User: The target is an AsnC family transcriptional regulator from Rhodobacterales.

Target sequence: MTMDELDQKILGLLSADARISLATMARRLRVARSTAQARLERLETNGVIAGYTVKLGEAAKAARLRATVLLEIDLRVQAAILQKLRTLPEIERIVTSSGRIDLMLQIAANSTPQLDKVLDVIGEIPGVRDSESLIHLTTKLDRAV

Starting minibinder: DMHRLRALERRAAIAEARADTPQEHLYVSIIKRALKEARIYLNRADRSSSGRYRRRMRRKARRLFRTARRVLRKVE

Predicted complex (target, then binder):
């Protein structure tokens, strides 16, 4: 699906302020409110806008404990392992890698007992041959590129 | 290797009892996790008849001992 210029402007406004009102959006885009509404609804319905989320401030992020998990797995059952991993809300990212490690996971937890529990669950998944946990100490750089 | 693990676990328990700040509690958690994983590797080594596999598991455990010792110095 090809987005037109109005669609791109809507996405730009939402990227700057997802709480922008429909009235303000329509005014800035010099279109009728109904036009802006229909376009926004289309972008949501067709999946161009997959959803909305929040950015946590440093205080909230600093309270969370983070870890990287490196997995060696039985590739014959990779799909089942991934299905189980998707059920774990502490997992923020799953990446396949090309080296000796098959999967790399990024984990966030709110307490040390929660972190320890999820690491145990991951290591016990059938087909996980080896699990290594790298609990993060201090973030020295955190930059979106 | 098992003797070293038990010694580090005793030091970790002392550090845990003394931990006061959130940073110290985090360090204790890192130490305890490292030693828990090291114990898993040593148990795997003890159960295997493969010399190559045993040596690999012991190397993994010794790396975790180094991690634990490094972090212990921050809280002792």
């Amino acid at each position: 699906m090809t987005m037109d210029e109005l669609d791109q402007k809507i996405l730009g406004l939402l990227s700057a302020d997802a709480r922008i009102s429909l009235a303000t959006m329509a005014r800035r885009l010099r279109v009728a409110r109904s036009t802006a509404q229909a376009r926004l609804e289309r972008l949501e319905t067709n999946g161009v806008i997959a959803g909305y989320t929040v950015k946590l401030g440093e205080a909230a992020k600093a309270a969370r404990l983070r870890a990287t998990v490196l997995l060696e797995i039985d590739l014959r059952v990779q799909a089942a392992i991934l299905q189980k991993l998707r059920t774990l809300p502490e997992i923020e990212r799953i990446v396949t890698s090309s080296g000796r490690i098959d999967l790399m996971l990024q984990i966030a937890a709110n307490s040390t007992p929660q972190l320890d529990k999820v690491l145990d669950v991951i290591g016990e998944i059938p087909g996980v041959r080896d699990s290594e946990s790298l609990i993060h100490l201090t973030t020295k750089l955190d930059r979106a590129v | 290797d098992m003797h070293r693990l038990r010694a580090l676990e005793r030091r970790a328990a002392i550090a845990e009892a003394r931990a006061d700040t959130p940073q110290e509690h985090l360090y204790v958690s890192i130490i305890k996790r490292a030693l828990k994983e090291a114990r898993i590797y040593l148990n795997r080594a003890d159960r295997s008849s493969s010399g190559r596999y045993r040596r690999r598991m012991r190397r993994k455990a010794r790396r975790l001992f180094r991690t634990a010792r490094r972090v212990l110095r921050k809280v002792e």

All structures and binding outcomes here are predicted rather than measured.

Is the binder mutation L26->W expected to enhance or reduce affinity?

Reply: It is expected to reduce it greatly, so the start remains the working design. L26, on binder helix 2, only grazes target L65, I135, H136 and L137. With tryptophan there is no reliable bound pose, which may mean the large ring does not fit.

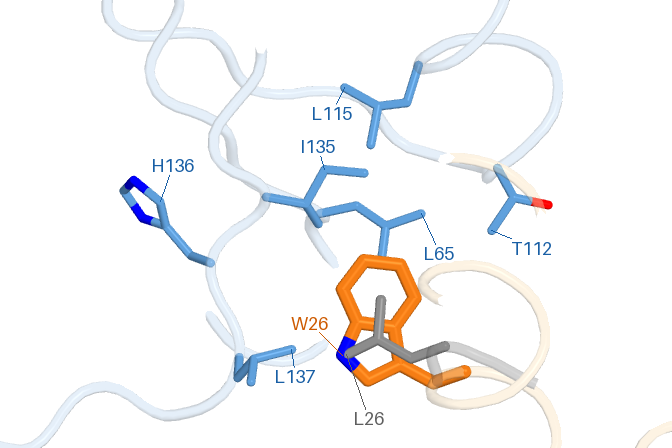
L26->W near target L65, I135, H136 and L137, with the old side chain gray, the new one orange and target residues blue. These views use one predicted model apiece and draw its polar contacts as dashes; the text counts only contacts that most of the models share.

User: Claim: R33->S with K36->H gives a better predicted binder. Agree or disagree?

Reply: Disagree; it is predicted to bind far worse. On binder helix 2, R33 and K36 both form salt bridges with target D116 and D120, and R33 also lies against target L119 and I135. The variant cannot be placed with confidence. Losing positive charge at this acidic patch is a likely cause, though the mutations are not separated.

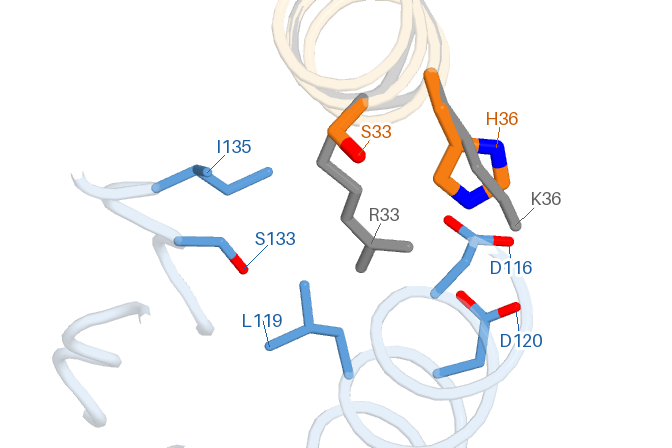
R33->S and K36->H, laid onto the earlier design's pose, near target D116, L119 and D120.

User: Does K60->Q strengthen the binder's modelled hold on the target?

Reply: No, predicted binding gets weaker. K60, on binder helix 3, pairs with target D130 while sitting near the like charge of target R100. Glutamine leaves the pose uncertain, suggesting that the salt bridge outweighs any repulsion.

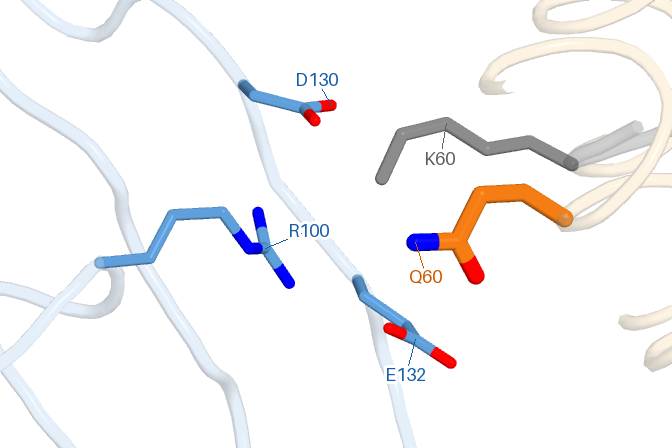
K60->Q near target R100, D130 and E132.

User: If I drop E37->Y from the panel, do I miss a better predicted binder?

Reply: No, drop it; computed binding declines. E37, on binder helix 2, hydrogen-bonds to the backbone and side chain of S133 in a target strand. Tyrosine yields no dependable pose, perhaps because it cannot reproduce those bonds.

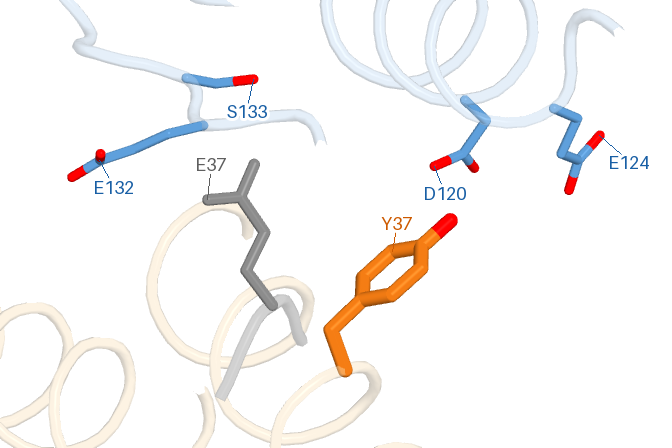
E37->Y near target D120, E124, E132 and S133.

User: Describe the change in predicted affinity from I30->A.

Reply: Predicted affinity rises, and this becomes the working design. I30, on binder helix 2, rests on target I135 and L137, whereas alanine keeps only I135. Binder L26 now settles against target L137, and binder R33 gains contact with target S133 and a hydrogen bond to the backbone of target D116. The smaller side chain may let the helix seat more closely.

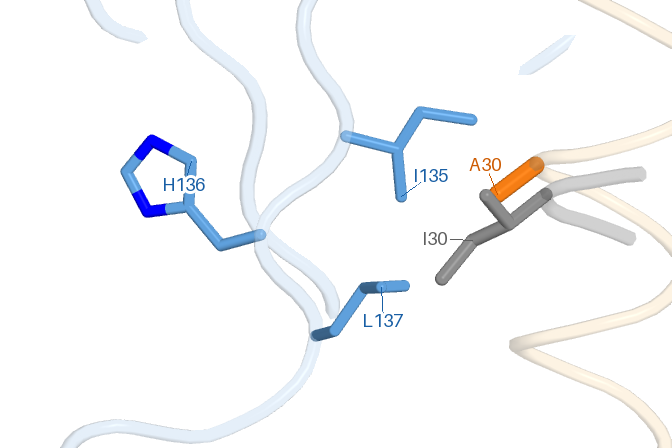
I30->A near target I135, H136 and L137.

User: Is K60->T expected to be affinity-enhancing or affinity-reducing?

Reply: It is expected to be reducing, so K60 stays. Threonine gives up the salt bridge to target D130 and makes no lasting contact. Binder R56 picks up D130 and binder Y41 bonds to the backbone of target S131, but apparently these do not compensate. Binder R63 also comes near the like-charged target R100.

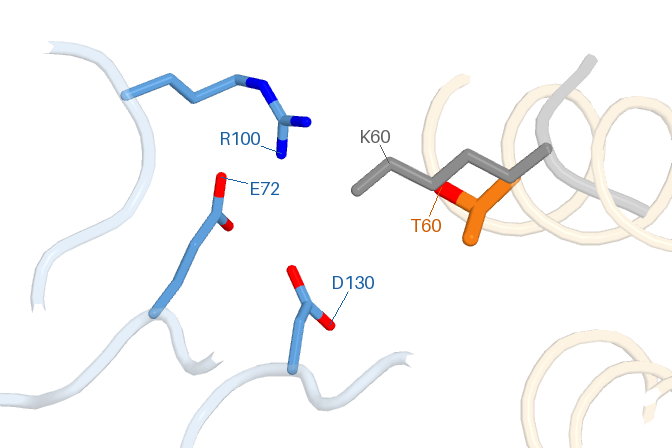
K60->T near target E72, R100 and D130.

User: Claim: L26->M with R33->L is predicted to beat the working design. Agree or disagree?

Reply: Disagree; modelled binding is far worse, with no trustworthy pose. In the working design, L26 touches target L137 and R33 pairs with target D116 and D120. Leucine can supply neither arginine's charge nor its hydrogen bond, a plausible cause, although the methionine may contribute.

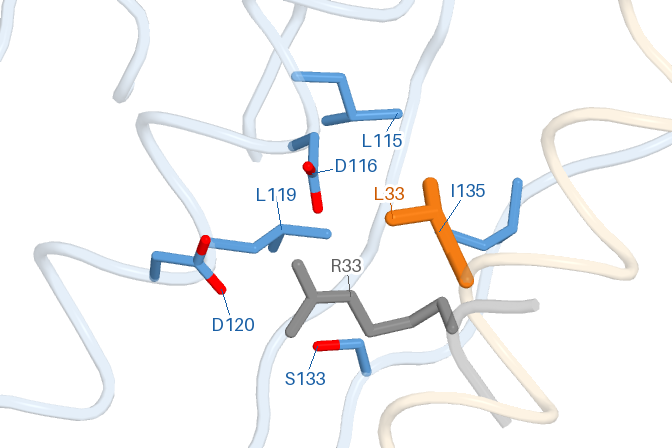
R33->L near target D116, L119, D120 and I135.

User: Does E37->N with V71->L strengthen the predicted hold?

Reply: No, predicted binding gets much weaker. The shorter asparagine loses the hydrogen bonds to target S133 and only brushes that strand, while binder K36 loses its salt bridge to target D116. On binder helix 3, L71 sits against target L137, which valine hardly reaches. The lost polar contacts probably matter, but this step cannot apportion the loss.

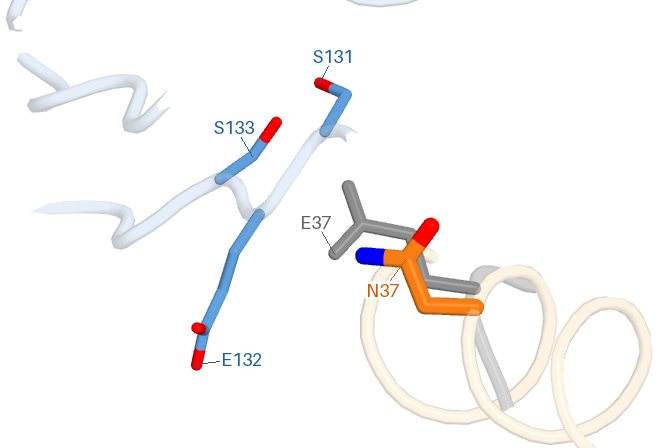
E37->N near target S131, E132 and S133.

User: Would dropping A30->F with V71->Y mean missing a better predicted binder?

Reply: No, drop it; computed binding declines sharply. Binder F30 reaches target L137 as well as I135, and binder Y71 also meets L137. Binder L26 shifts from target L137 to L65, and binder R33 and E37 lose their packing against target S133 and E132, respectively. Together the rings may crowd the interface.

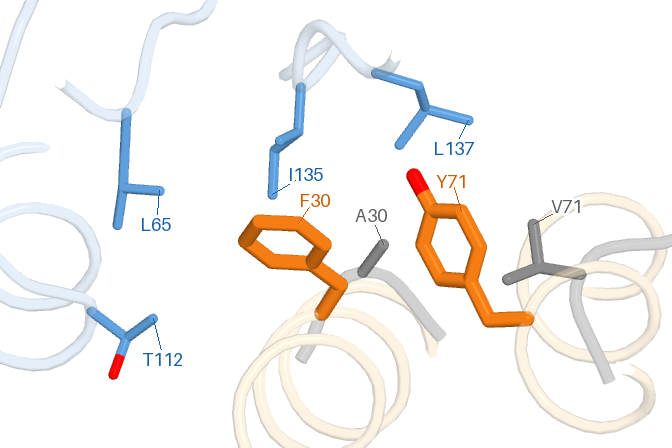
A30->F and V71->Y near target L65, I135 and L137.

User: How does predicted affinity change with V71->F alone?

Reply: Predicted affinity falls, so V71 stays. Phenylalanine turns a glancing contact with target L137 into full packing, and binder L26 gains contact with target I135. These added contacts do not explain the decline.

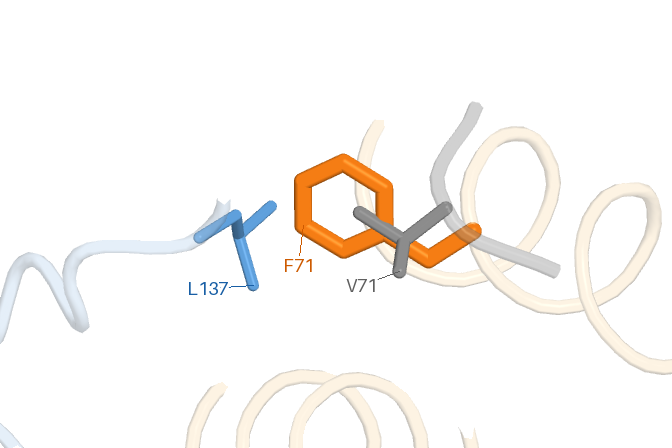
V71->F near target L137.

User: Is H25->Q with E76->A expected to enhance or reduce affinity?

Reply: It is expected to do neither, and the working design is unchanged. H25, on binder helix 2, just skims target T112, and glutamine makes no stable contact. Binder position 76, in a loop, does not engage the target with either side chain.

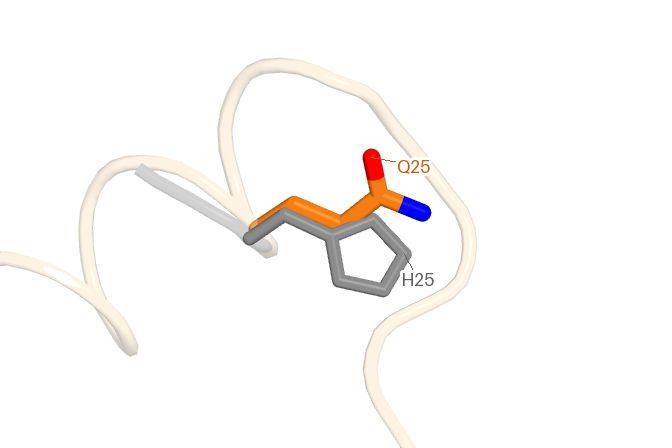
H25->Q, with no target residue close enough to be drawn.

User: Claim: E37->H improves predicted binding over the working design. Agree or disagree?

Reply: Disagree; it is predicted to bind far worse. Histidine loses glutamate's hydrogen bonds to target S133 and its packing along that strand, only grazing target S131. Binder R33 also loses contact with target S133 and I135, and binder K36 with target D116, so the disturbance seems to spread along the helix.

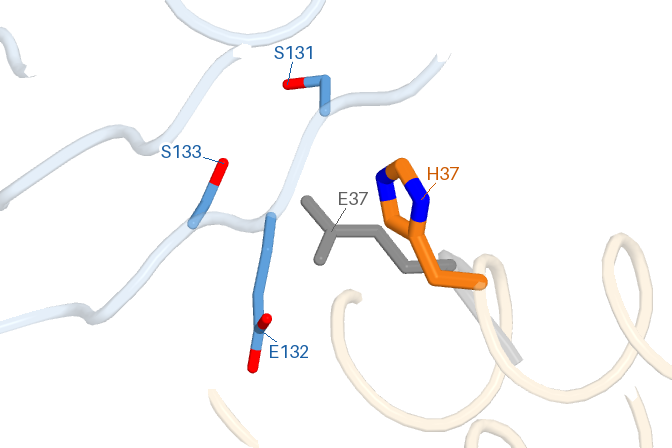
E37->H near target S131, E132 and S133.

User: Does E37->K strengthen the modelled grip?

Reply: No, the modelled grip gets much weaker. Lysine finds new partners, a salt bridge with target D130 and a hydrogen bond to the backbone of target S131, but abandons target S133. Binder S29 also loses target T112, and binder R33 its bond to the backbone of target D116. The new contacts appear to be a poor substitute for glutamate's.

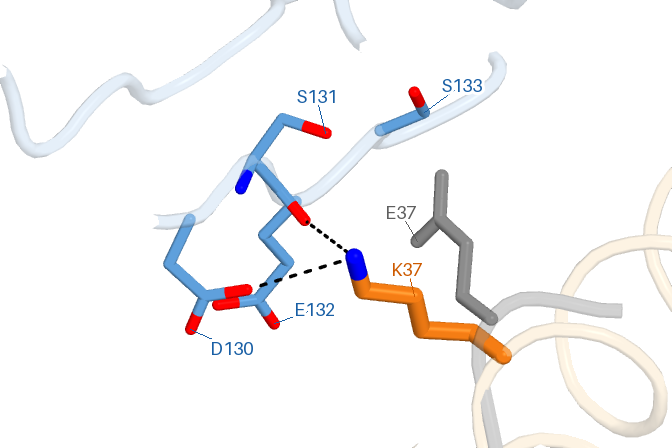
E37->K near target D130, S131, E132 and S133.

User: If I leave out Y41->K, do I miss a better predicted binder?

Reply: Yes, keep it; it is predicted to bind better and joins I30->A in the working design. Y41, on binder helix 2, leans on target D130 and hydrogen-bonds to it. Lysine makes a salt bridge there and bonds to the backbone of target S131. A flexible, positive side chain probably suits this acidic spot better than a neutral ring.

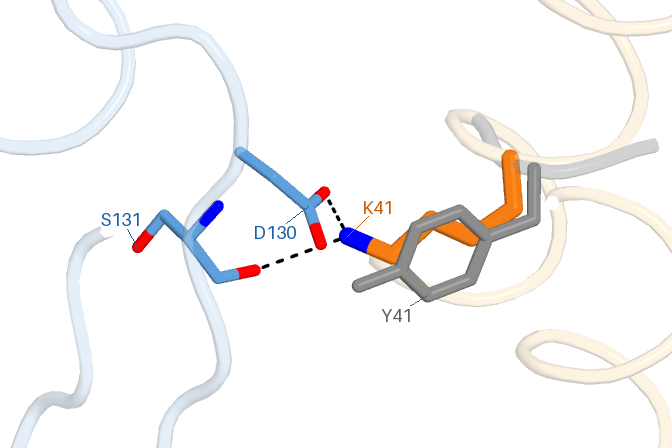
Y41->K near target D130 and S131.

User: Describe what R44->E does to predicted affinity.

Reply: Predicted affinity falls. R44, on binder helix 2, forms a salt bridge with target D130 and a hydrogen bond to the backbone of target R129. Glutamate keeps neither, as might be expected of a negative side chain facing an aspartate.

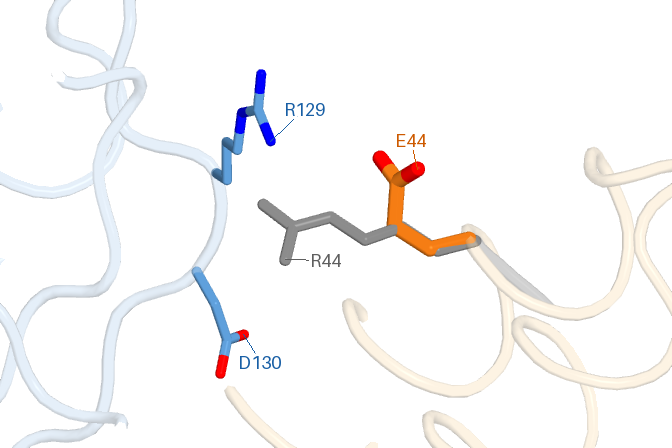
R44->E near target R129 and D130.

User: Is Y27->S with R44->Q expected to be enhancing or reducing?

Reply: It is expected to reduce affinity, so neither mutation is kept. Y27, on binder helix 2, lies against target L137, which serine scarcely reaches. Binder Q44 loses arginine's contacts with target R129 and D130. Either loss, or both, could be responsible.

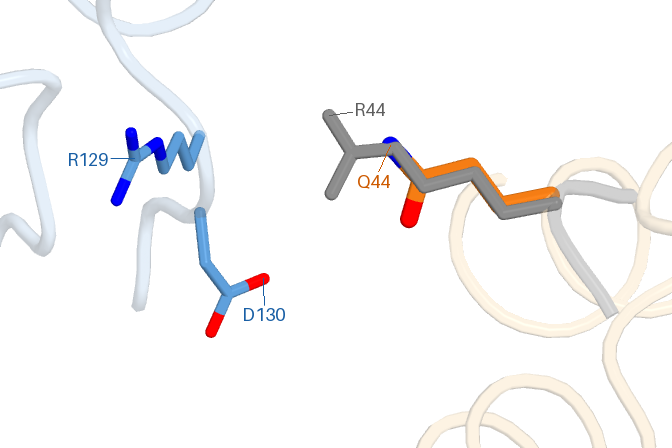
R44->Q near target R129 and D130.

User: Claim: R4->I with S29->F gives a better predicted binder than the working design. Agree or disagree?

Reply: Agree, it is predicted to bind better, and both mutations are carried forward. S29, on binder helix 2, touches only target T112, while phenylalanine spreads across target T112, L115, D116 and I135. Binder Q23 gains a hydrogen bond to target T138, though binder R33 loses its packing against target S133 and I135. Position 4, on binder helix 1, has no persistent contact before or after. Burying the ring is the likelier explanation, but no step isolates it.

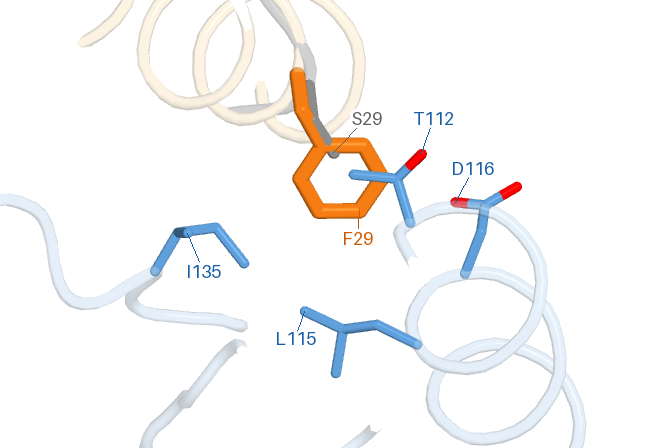
S29->F near target T112, L115, D116 and I135.

User: Which design is best overall, and what does this target want from a binder?

Reply: The best carries R4->I, S29->F, I30->A and Y41->K. It is predicted to bind far better than the start, with a confidently modelled interface.

Its sequence: DMHILRALERRAAIAEARADTPQEHLYVFAIKRALKEARIKLNRADRSSSGRYRRRMRRKARRLFRTARRVLRKVE

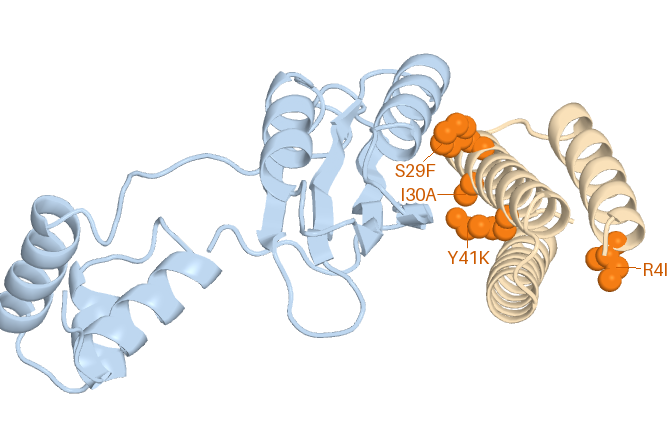
The whole final complex, with the target pale blue, the binder pale orange and side chains that differ from the start as orange spheres.

The predictions favor a binder whose helix 2 carries most of the interface and meets the target's acidic residues with positive charge. Binder R33 and K36 pair with target D116 and D120, while binder K41 and R44, joined by K60 from helix 3, gather around target D130. Binder position 37 is the exception: glutamate, hydrogen-bonded to target S133, is favored over every replacement tried.

Around target I135 and L137, the predictions favor nonpolar packing of the right size: a small alanine at binder position 30, flanked by L26 and Y27, and probably an aromatic ring at 29 reaching toward target T112 and L115. They disfavor large rings at binder positions 26 and 71, probably bulk at 30, and removing or reversing the positive charges that face the target's aspartates.